The starting design was a 123-residue nanobody, modelled against a U-box domain-containing protein from the plant group Pentapetalae. Structures and outcomes were all computed, so every statement about binding rests on a predicted interface rather than a measurement.

Target sequence: MDDIEVPTYFICPISLQIMKDPVTAATGITYDRESIEHWLLTCKNTTCPVTQQPLPPDSDLTPNHTLRRLIQAWCIDNASLGVDRIPIDPETFPRQIPFL

Starting nanobody: QVQLVETGGGLVQAGGSLRLSCAASGSSIAPYTVGWFRQAPGKEREFVATIVAYGDSAYYADSVKGRFTISRDNGKNMVYLQMHSLKPEDTAIYYCAALKYSPDGDGDDKLYWGQGTQVTVSS

Computed backbone of the complex, before any changes:
Amino acid sequence: MDDIEVPTYFICPISLQIMKDPVTAATGITYDRESIEHWLLTCKNTTCPVTQQPLPPDSDLTPNHTLRRLIQAWCIDNASLGVDRIPIDPETFPRQIPFL
Amino acid sequence: QVQLVETGGGLVQAGGSLRLSCAASGSSIAPYTVGWFRQAPGKEREFVATIVAYGDSAYYADSVKGRFTISRDNGKNMVYLQMHSLKPEDTAIYYCAALKYSPDGDGDDKLYWGQGTQVTVSS
Repeated sequence: MDDIEVPTYFICPISLQIMKDPVTAATGITYDRESIEHWLLTCKNTTCPVTQQPLPPDSDLTPNHTLRRLIQAWCIDNASLGVDRIPIDPETFPRQIPFL
Repeated sequence: QVQLVETGGGLVQAGGSLRLSCAASGSSIAPYTVGWFRQAPGKEREFVATIVAYGDSAYYADSVKGRFTISRDNGKNMVYLQMHSLKPEDTAIYYCAALKYSPDGDGDDKLYWGQGTQVTVSS
């Protein structure tokens, strides 16, 4: 099996996809903004999916700039190994190439 | 810690319906957010739907909203994807995946995958 594994810290707990805009909810859990906003506003949920604690729909969602930069850097490094988009798991990429 | 097996794939005509099942074993599926993903030949795997841990709240890709419904039955340790109004572009191998987020690290924080089930929609 391939050795590229997406760190689970980069994966949104709602969508199971790599986060594009990580935001931290009042409960301390980080989600992709699109996913947590859909959860709270479109689906009308009132709890944090991970902790099950109350999460009002008007609560602030704080951007996690450090995580966004880590995710972006990871994606760039893996694109240079011939992986343009990193799905949550495919096969991944056989390493190797020398580059260089 | 959890093992996943998908069933229910097959050949169906456009406009038809199909229900996929994801059977979990080894541990309860209840604490996991479970998702369905699909991969058509020559394409990247893409997101289809998730259902969040413990409950029935769900999130869908735009391409399947209104046609597909994800559900779970924690008592049977099963997650389902009900598909209606199928189109040839829904043809793919469908995979279920599960993640238990654990801030204390007791769940290993690993994304588990099934082996997939083929869905083919003929025109």

Residues are numbered sequentially along each chain, without an antibody numbering scheme. The nanobody sat over the target's P13 to Q17 loop. Its T33 and T50 hydrogen-bonded to that loop's backbone and, with F37 and L99, surrounded target L16. CDR2 lay against the helix carrying target S35, H38 and W39, while CDR3 reached target T8, I29 and V50. Each variant was compared with the parent, the best design up to that point.

## Variant 1: S57G

In CDR2, S57 rested against target W39 and hydrogen-bonded to target N45. Replacing it with glycine left predicted affinity about the same. G57 only grazed target W39 and C43, while binder V52 gained contact with target I14. The serine's hydrogen bond seemed dispensable, and the parent was kept.

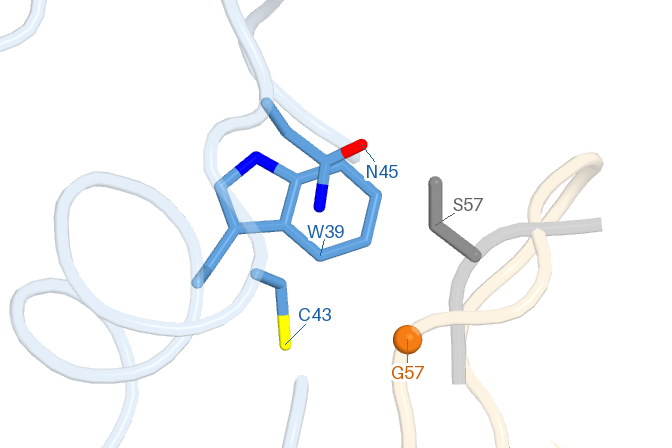
S57G near target W39, C43 and N45, with the old side chain in gray, the new in orange and target residues in blue. Only one of the repeated predictions is pictured each time, with dashes for its possible hydrogen bonds; the description keeps to bonds found in a majority of the models.

## Variant 2: Y59F + L99W

Y59 in CDR2 lay against target I14, S35 and H38, and L99 in CDR3 against target L16. Predicted affinity decreased with the pair. F59 touched target S15 and H38, and W99 touched P13 and L16. Losing the hydroxyl or crowding the loop with tryptophan could each have been responsible.

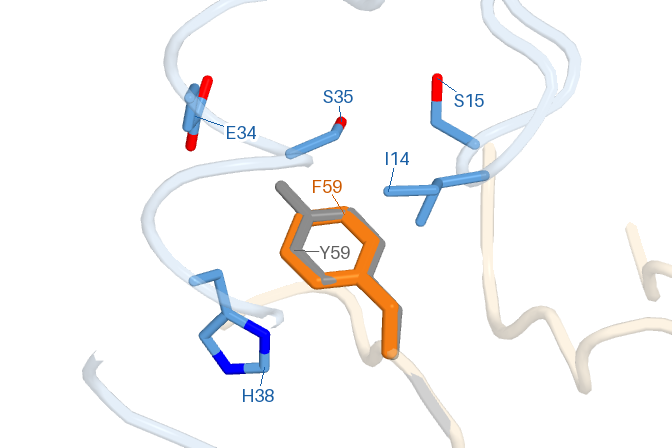
Y59F beside target I14, S15, E34, S35 and H38.

## Variant 3: G35Y + S57E

G35 in CDR1 just brushed target L16, while S57 met target W39 and N45. Together these changes brought a large decrease in predicted affinity, and the complex could not be modelled reliably. Tyrosine may have found no room beside the loop, though glutamate's added charge could also have mattered.

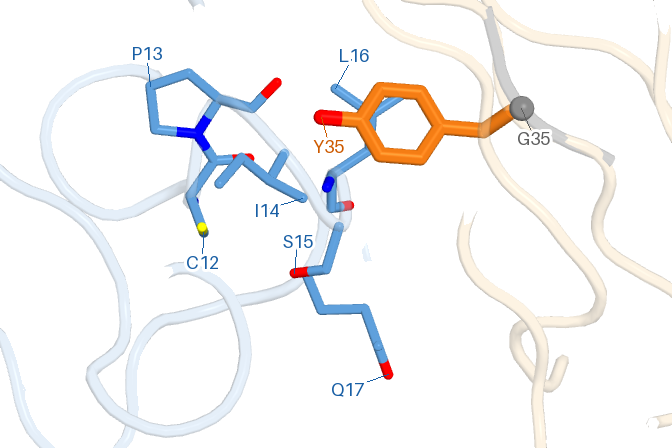
G35Y laid onto the parent's pose, with target C12 through Q17.

## Variant 4: V52I

V52 in CDR2 leaned on target W39. Predicted affinity was essentially unchanged with isoleucine. I52 kept W39 and reached target P49, but binder T33 lost its hydrogen bond to target P13, and binder Y54 left target Q52. Gains and losses may have cancelled, and valine stayed.

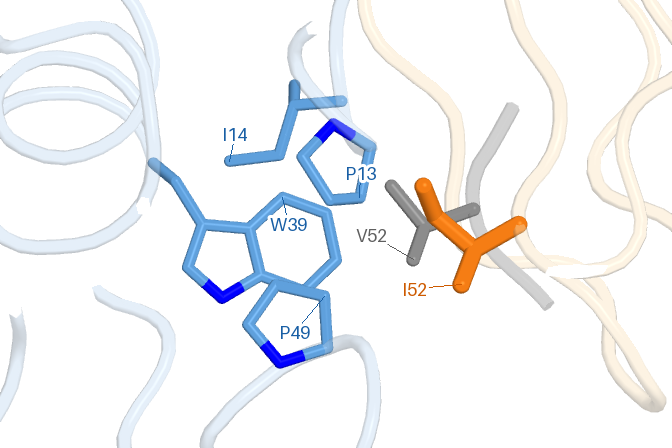
V52I among target P13, I14, W39 and P49.

## Variant 5: T50M

T50 in CDR2 hydrogen-bonded to the backbone of target I14 and touched S15 and L16. With methionine, predicted affinity decreased sharply, and no dependable binding arrangement emerged. Methionine is longer and lacks a hydroxyl, so it probably both removed the bond and crowded the loop.

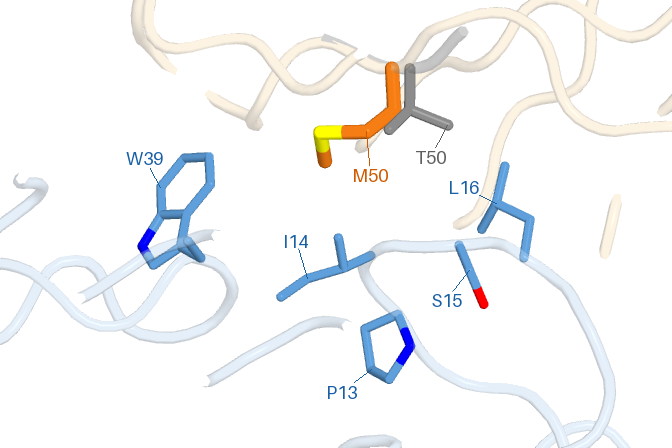
T50M with target P13 through L16 and W39.

## Variant 6: V34M + G107P

V34 in CDR1 had only glancing contact with target L16, and G107 in CDR3 had no consistent partner. The pair made no real difference to predicted affinity. M34 remained at the fringe of L16 and P107 found nothing to hold, so the interface appeared little altered. Neither was carried forward.

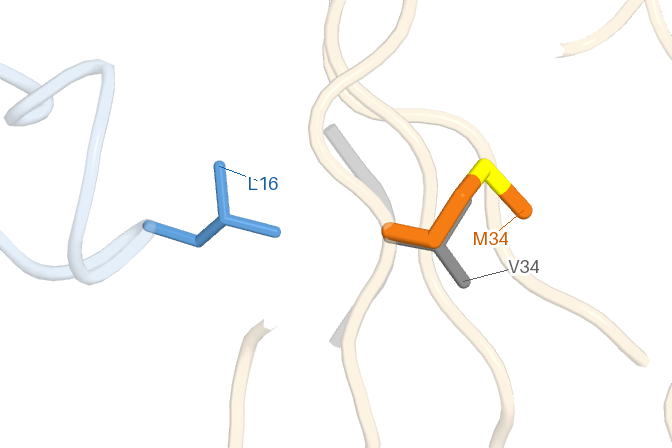
V34M near target L16.

## Variant 7: D109E

D109 in CDR3 hydrogen-bonded to target T8 through its own backbone. Predicted affinity held level with glutamate, and the parent stayed. E109 made the same bond, as might be expected when a contact does not use the side chain.

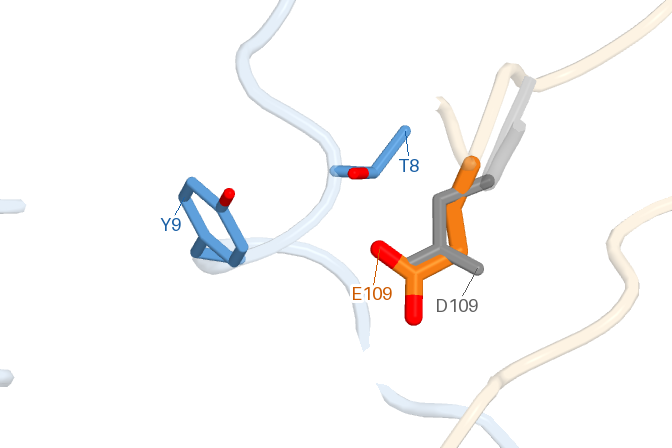
D109E beside target T8 and Y9.

## Variant 8: T33W + A97L

T33 in CDR1 hydrogen-bonded to the backbone of target P13 and touched L16, which A97 in CDR3 only skimmed. A steep decrease in predicted affinity followed, leaving the nanobody's placement uncertain. Both changes added bulk near L16, and one removed a hydroxyl. Crowding was a plausible cause, but neither change was tested alone.

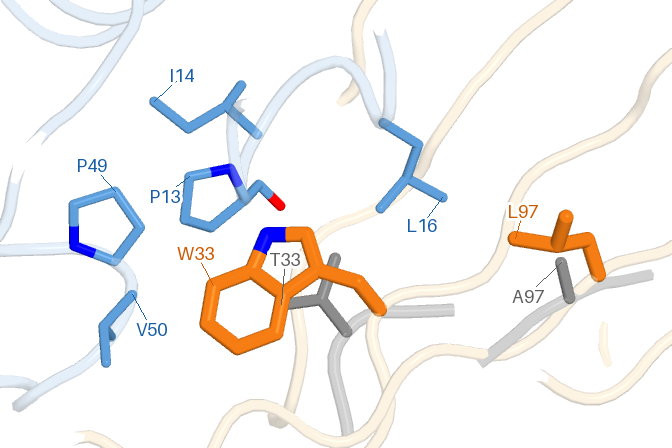
T33W + A97L with target P13, I14, L16, P49 and V50.

## Variant 9: G55T + G107P

Neither G55 in CDR2 nor G107 in CDR3 made lasting contact with the target. Predicted affinity increased, and this variant became the parent. The nanobody shifted, T55 met target W39, and binder P103 replaced Y101 against target I29. P107 still had no regular partner.

Replacing glycines restricts a loop's motion, which may have favored the new position. G107P had been neutral alongside V34M, hinting at a role for T55, but the two changes could have worked together.

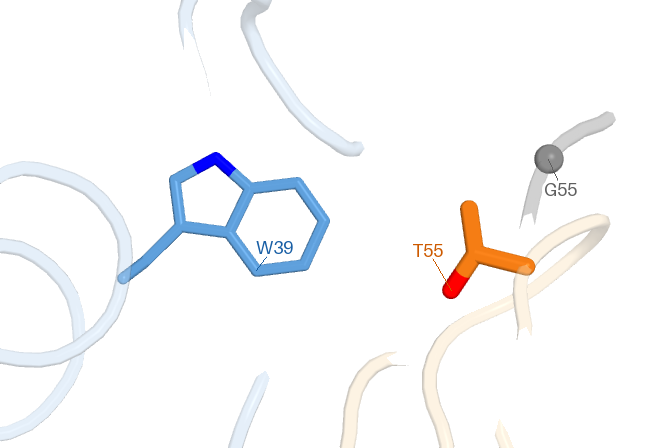
G55T next to target W39.

## Variant 10: V52S

V52 offered a branched, nonpolar surface to target W39. Serine decreased predicted affinity. S52 still touched W39, but the nanobody moved: its Y59 gained a hydrogen bond to target E34, and its L99 lost target T8. Since isoleucine had been tolerated, this position probably needed hydrophobic bulk against the tryptophan ring.

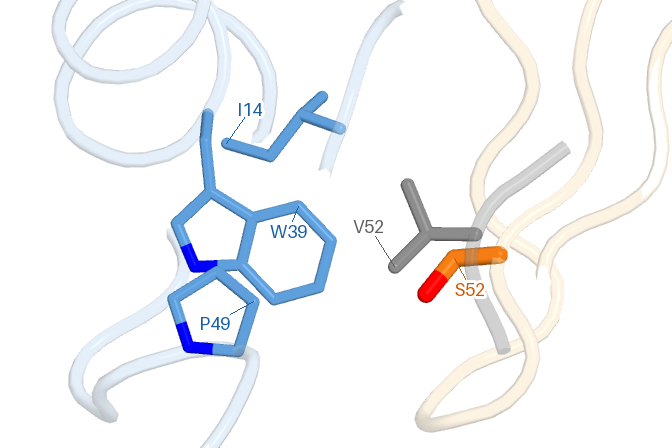
V52S with target I14, W39 and P49.

## Variant 11: A58W

A58 in CDR2 sat at the very edge of target H38 and C43. Predicted affinity stayed much the same with tryptophan. W58 settled against H38 and binder V52 reached target I14, while binder Y54 lost target Q52. There seemed to be room for a large ring but no net benefit, so alanine remained.

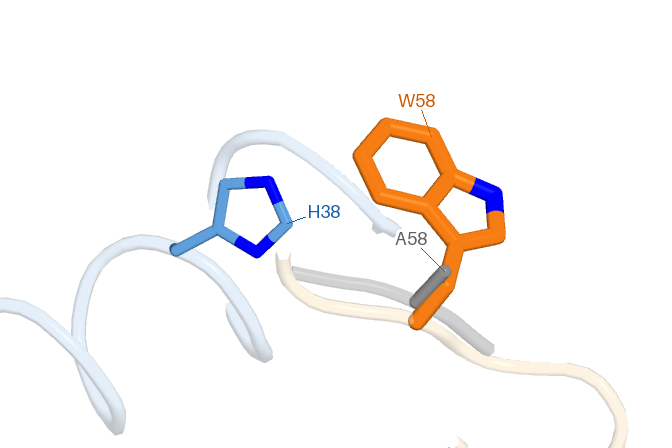
A58W beside target H38.

## Variant 12: D109P

In the parent, the backbone of D109 still hydrogen-bonded to target T8. Proline produced an increase in predicted affinity and was carried forward. P109 itself only brushed target E5 and T8, but CDR3's contacts rearranged. Binder Y101 hydrogen-bonded to the backbone of target I11, and P107 came against target T8 and Y9. Meanwhile, binder P103 left target I29 and V50, and Y54 left target Q52.

Proline limits backbone rotation, so it may have held CDR3 in a shape better suited to the target's N-terminal region.

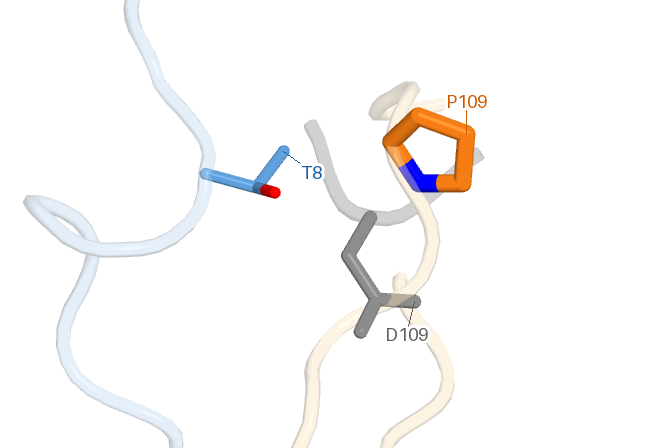
D109P near target T8.

## Variant 13: A58P

A58 remained in marginal contact with target H38 and C43. Predicted affinity increased with proline, making this the new parent. P58 touched the same residues just as lightly, so contacts did not explain the gain. As tryptophan had been neutral, backbone restraint was a likelier cause than added surface.

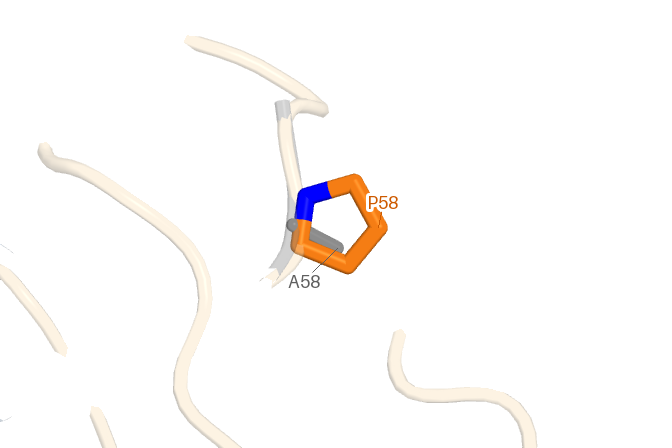
A58P, with no target residue close enough to be drawn.

## Variant 14: Y59H + D108K

By now Y59 lay against target I14, S15, S35 and H38 and hydrogen-bonded to E34. In CDR3, the backbone of D108 bonded to target T8. The combination decreased predicted affinity.

H59 touched target I14, H38 and W39 and hydrogen-bonded to H38 and the backbone of S35, but lost E34. K108 only grazed target T8 and Y9. Binder P109 gained a backbone bond to T8 and P103 regained target V50, yet L99 and Y101 lost their contacts with target I11, and P107 left T8. Either change, or the loosened CDR3, might have outweighed the new bonds.

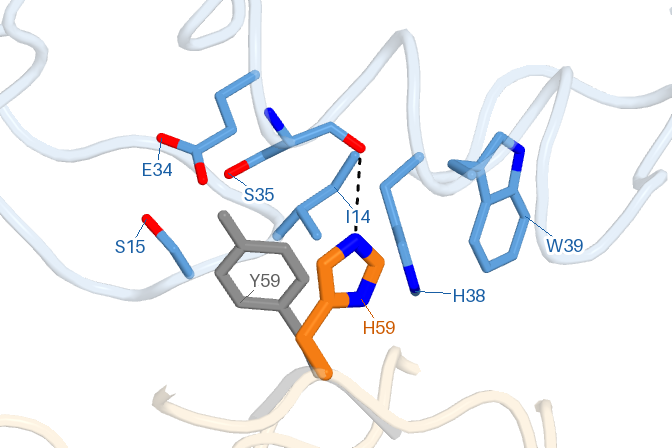
Y59H with target I14, S15, E34, S35, H38 and W39.

## Variant 15: D104N

D104 in CDR3 made only faint contact with target I29. Swapping its acid for an amide had no appreciable effect on predicted affinity, and the parent was retained. N104 had no persistent partner, suggesting that charge mattered little at this peripheral position.

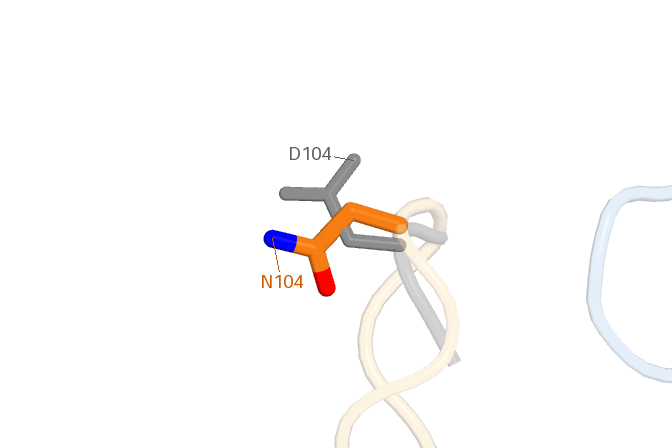
D104N, with no target residue near enough to be shown.

## Variant 16: P107I

P107 nestled against target T8 and Y9. Predicted affinity decreased when isoleucine took its place. I107 kept Y9 but lost T8, while binder T55 recovered a contact with target W39 that had lapsed. In this rearranged CDR3, proline's ring probably supplied a fit and stiffness that isoleucine could not.

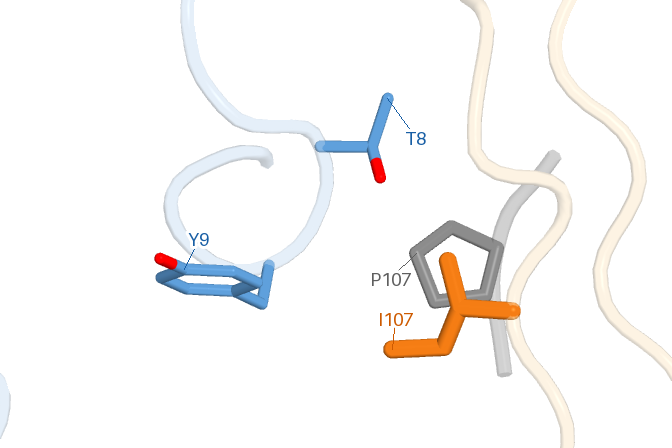
P107I beside target T8 and Y9.

## Variant 17: L111Y

L111 in CDR3 touched target I11 and P87, both nonpolar. Tyrosine brought a decrease in predicted affinity. Y111 held no stable contact with the target, perhaps because its longer, rigid ring could not fit where leucine had.

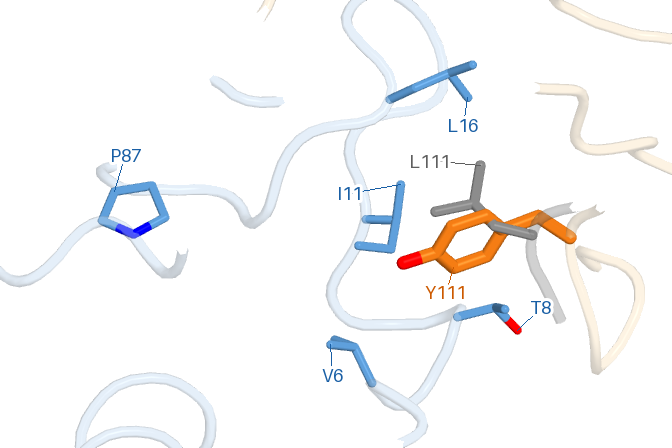
L111Y with target V6, T8, I11, L16 and P87.

## Variant 18: G35Y

G35, with no side chain, lay just within reach of target L16. Tyrosine alone caused a large decrease in predicted affinity, and again no trustworthy complex was obtained. This change could therefore account for the result of variant 3, leaving the effect of S57E unknown. The target's loop likely needed the space that glycine left open.

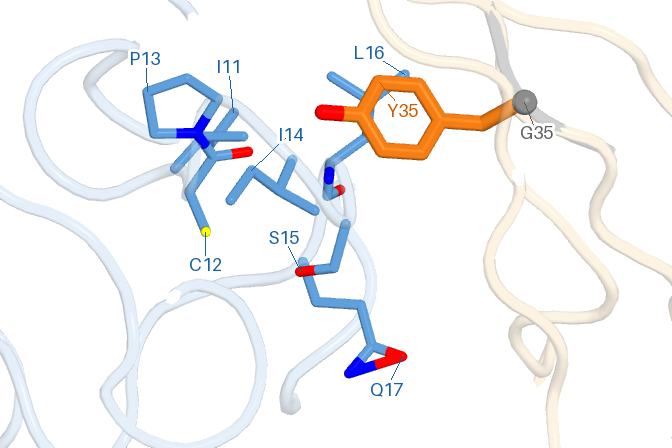
G35Y laid onto the parent's pose, with target I11 through Q17.

## The resulting design

The best design was variant 13, carrying G55T + A58P + G107P + D109P. Its predicted affinity was far higher than the starting design's, and its interface was modelled with confidence.

Final nanobody: QVQLVETGGGLVQAGGSLRLSCAASGSSIAPYTVGWFRQAPGKEREFVATIVAYTDSPYYADSVKGRFTISRDNGKNMVYLQMHSLKPEDTAIYYCAALKYSPDGDPDPKLYWGQGTQVTVSS

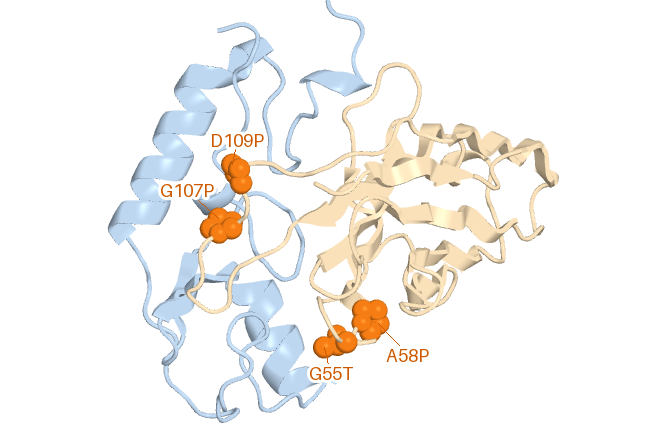
The whole final complex, with the target in pale blue, the binder in pale orange and side chains that differ from the start as orange spheres.

## What the target wants from a binder

The predictions favored a close fit around the target's P13 to Q17 loop. That meant small hydroxyl-bearing threonines at binder positions 33 and 50 to bond with its backbone, glycine at 35 to leave room, and F37 and L99 against target L16. Every variant that added bulk at 33, 35, 50, 97 or 99 lost predicted affinity, although only T50M and G35Y were tested alone.

Along the target's S35 to W39 helix, the predictions favored a branched hydrophobic residue at binder position 52 over serine. Y59 spanned this helix and the loop and bonded to target E34. Both variants replacing it fared worse, though each carried a second change.

Near the target's termini, the favored CDR3 placed P107 against target T8 and Y9, Y101 against the backbone of I11, and leucine rather than tyrosine at 111 against I11 and P87. Binder D106 also hydrogen-bonded to target Y9, and K110 formed a salt bridge with target E91, but neither was varied.

Overall, the predictions favored prolines at binder positions 58, 107 and 109, probably for shaping the loops, and disfavored large side chains around target L16.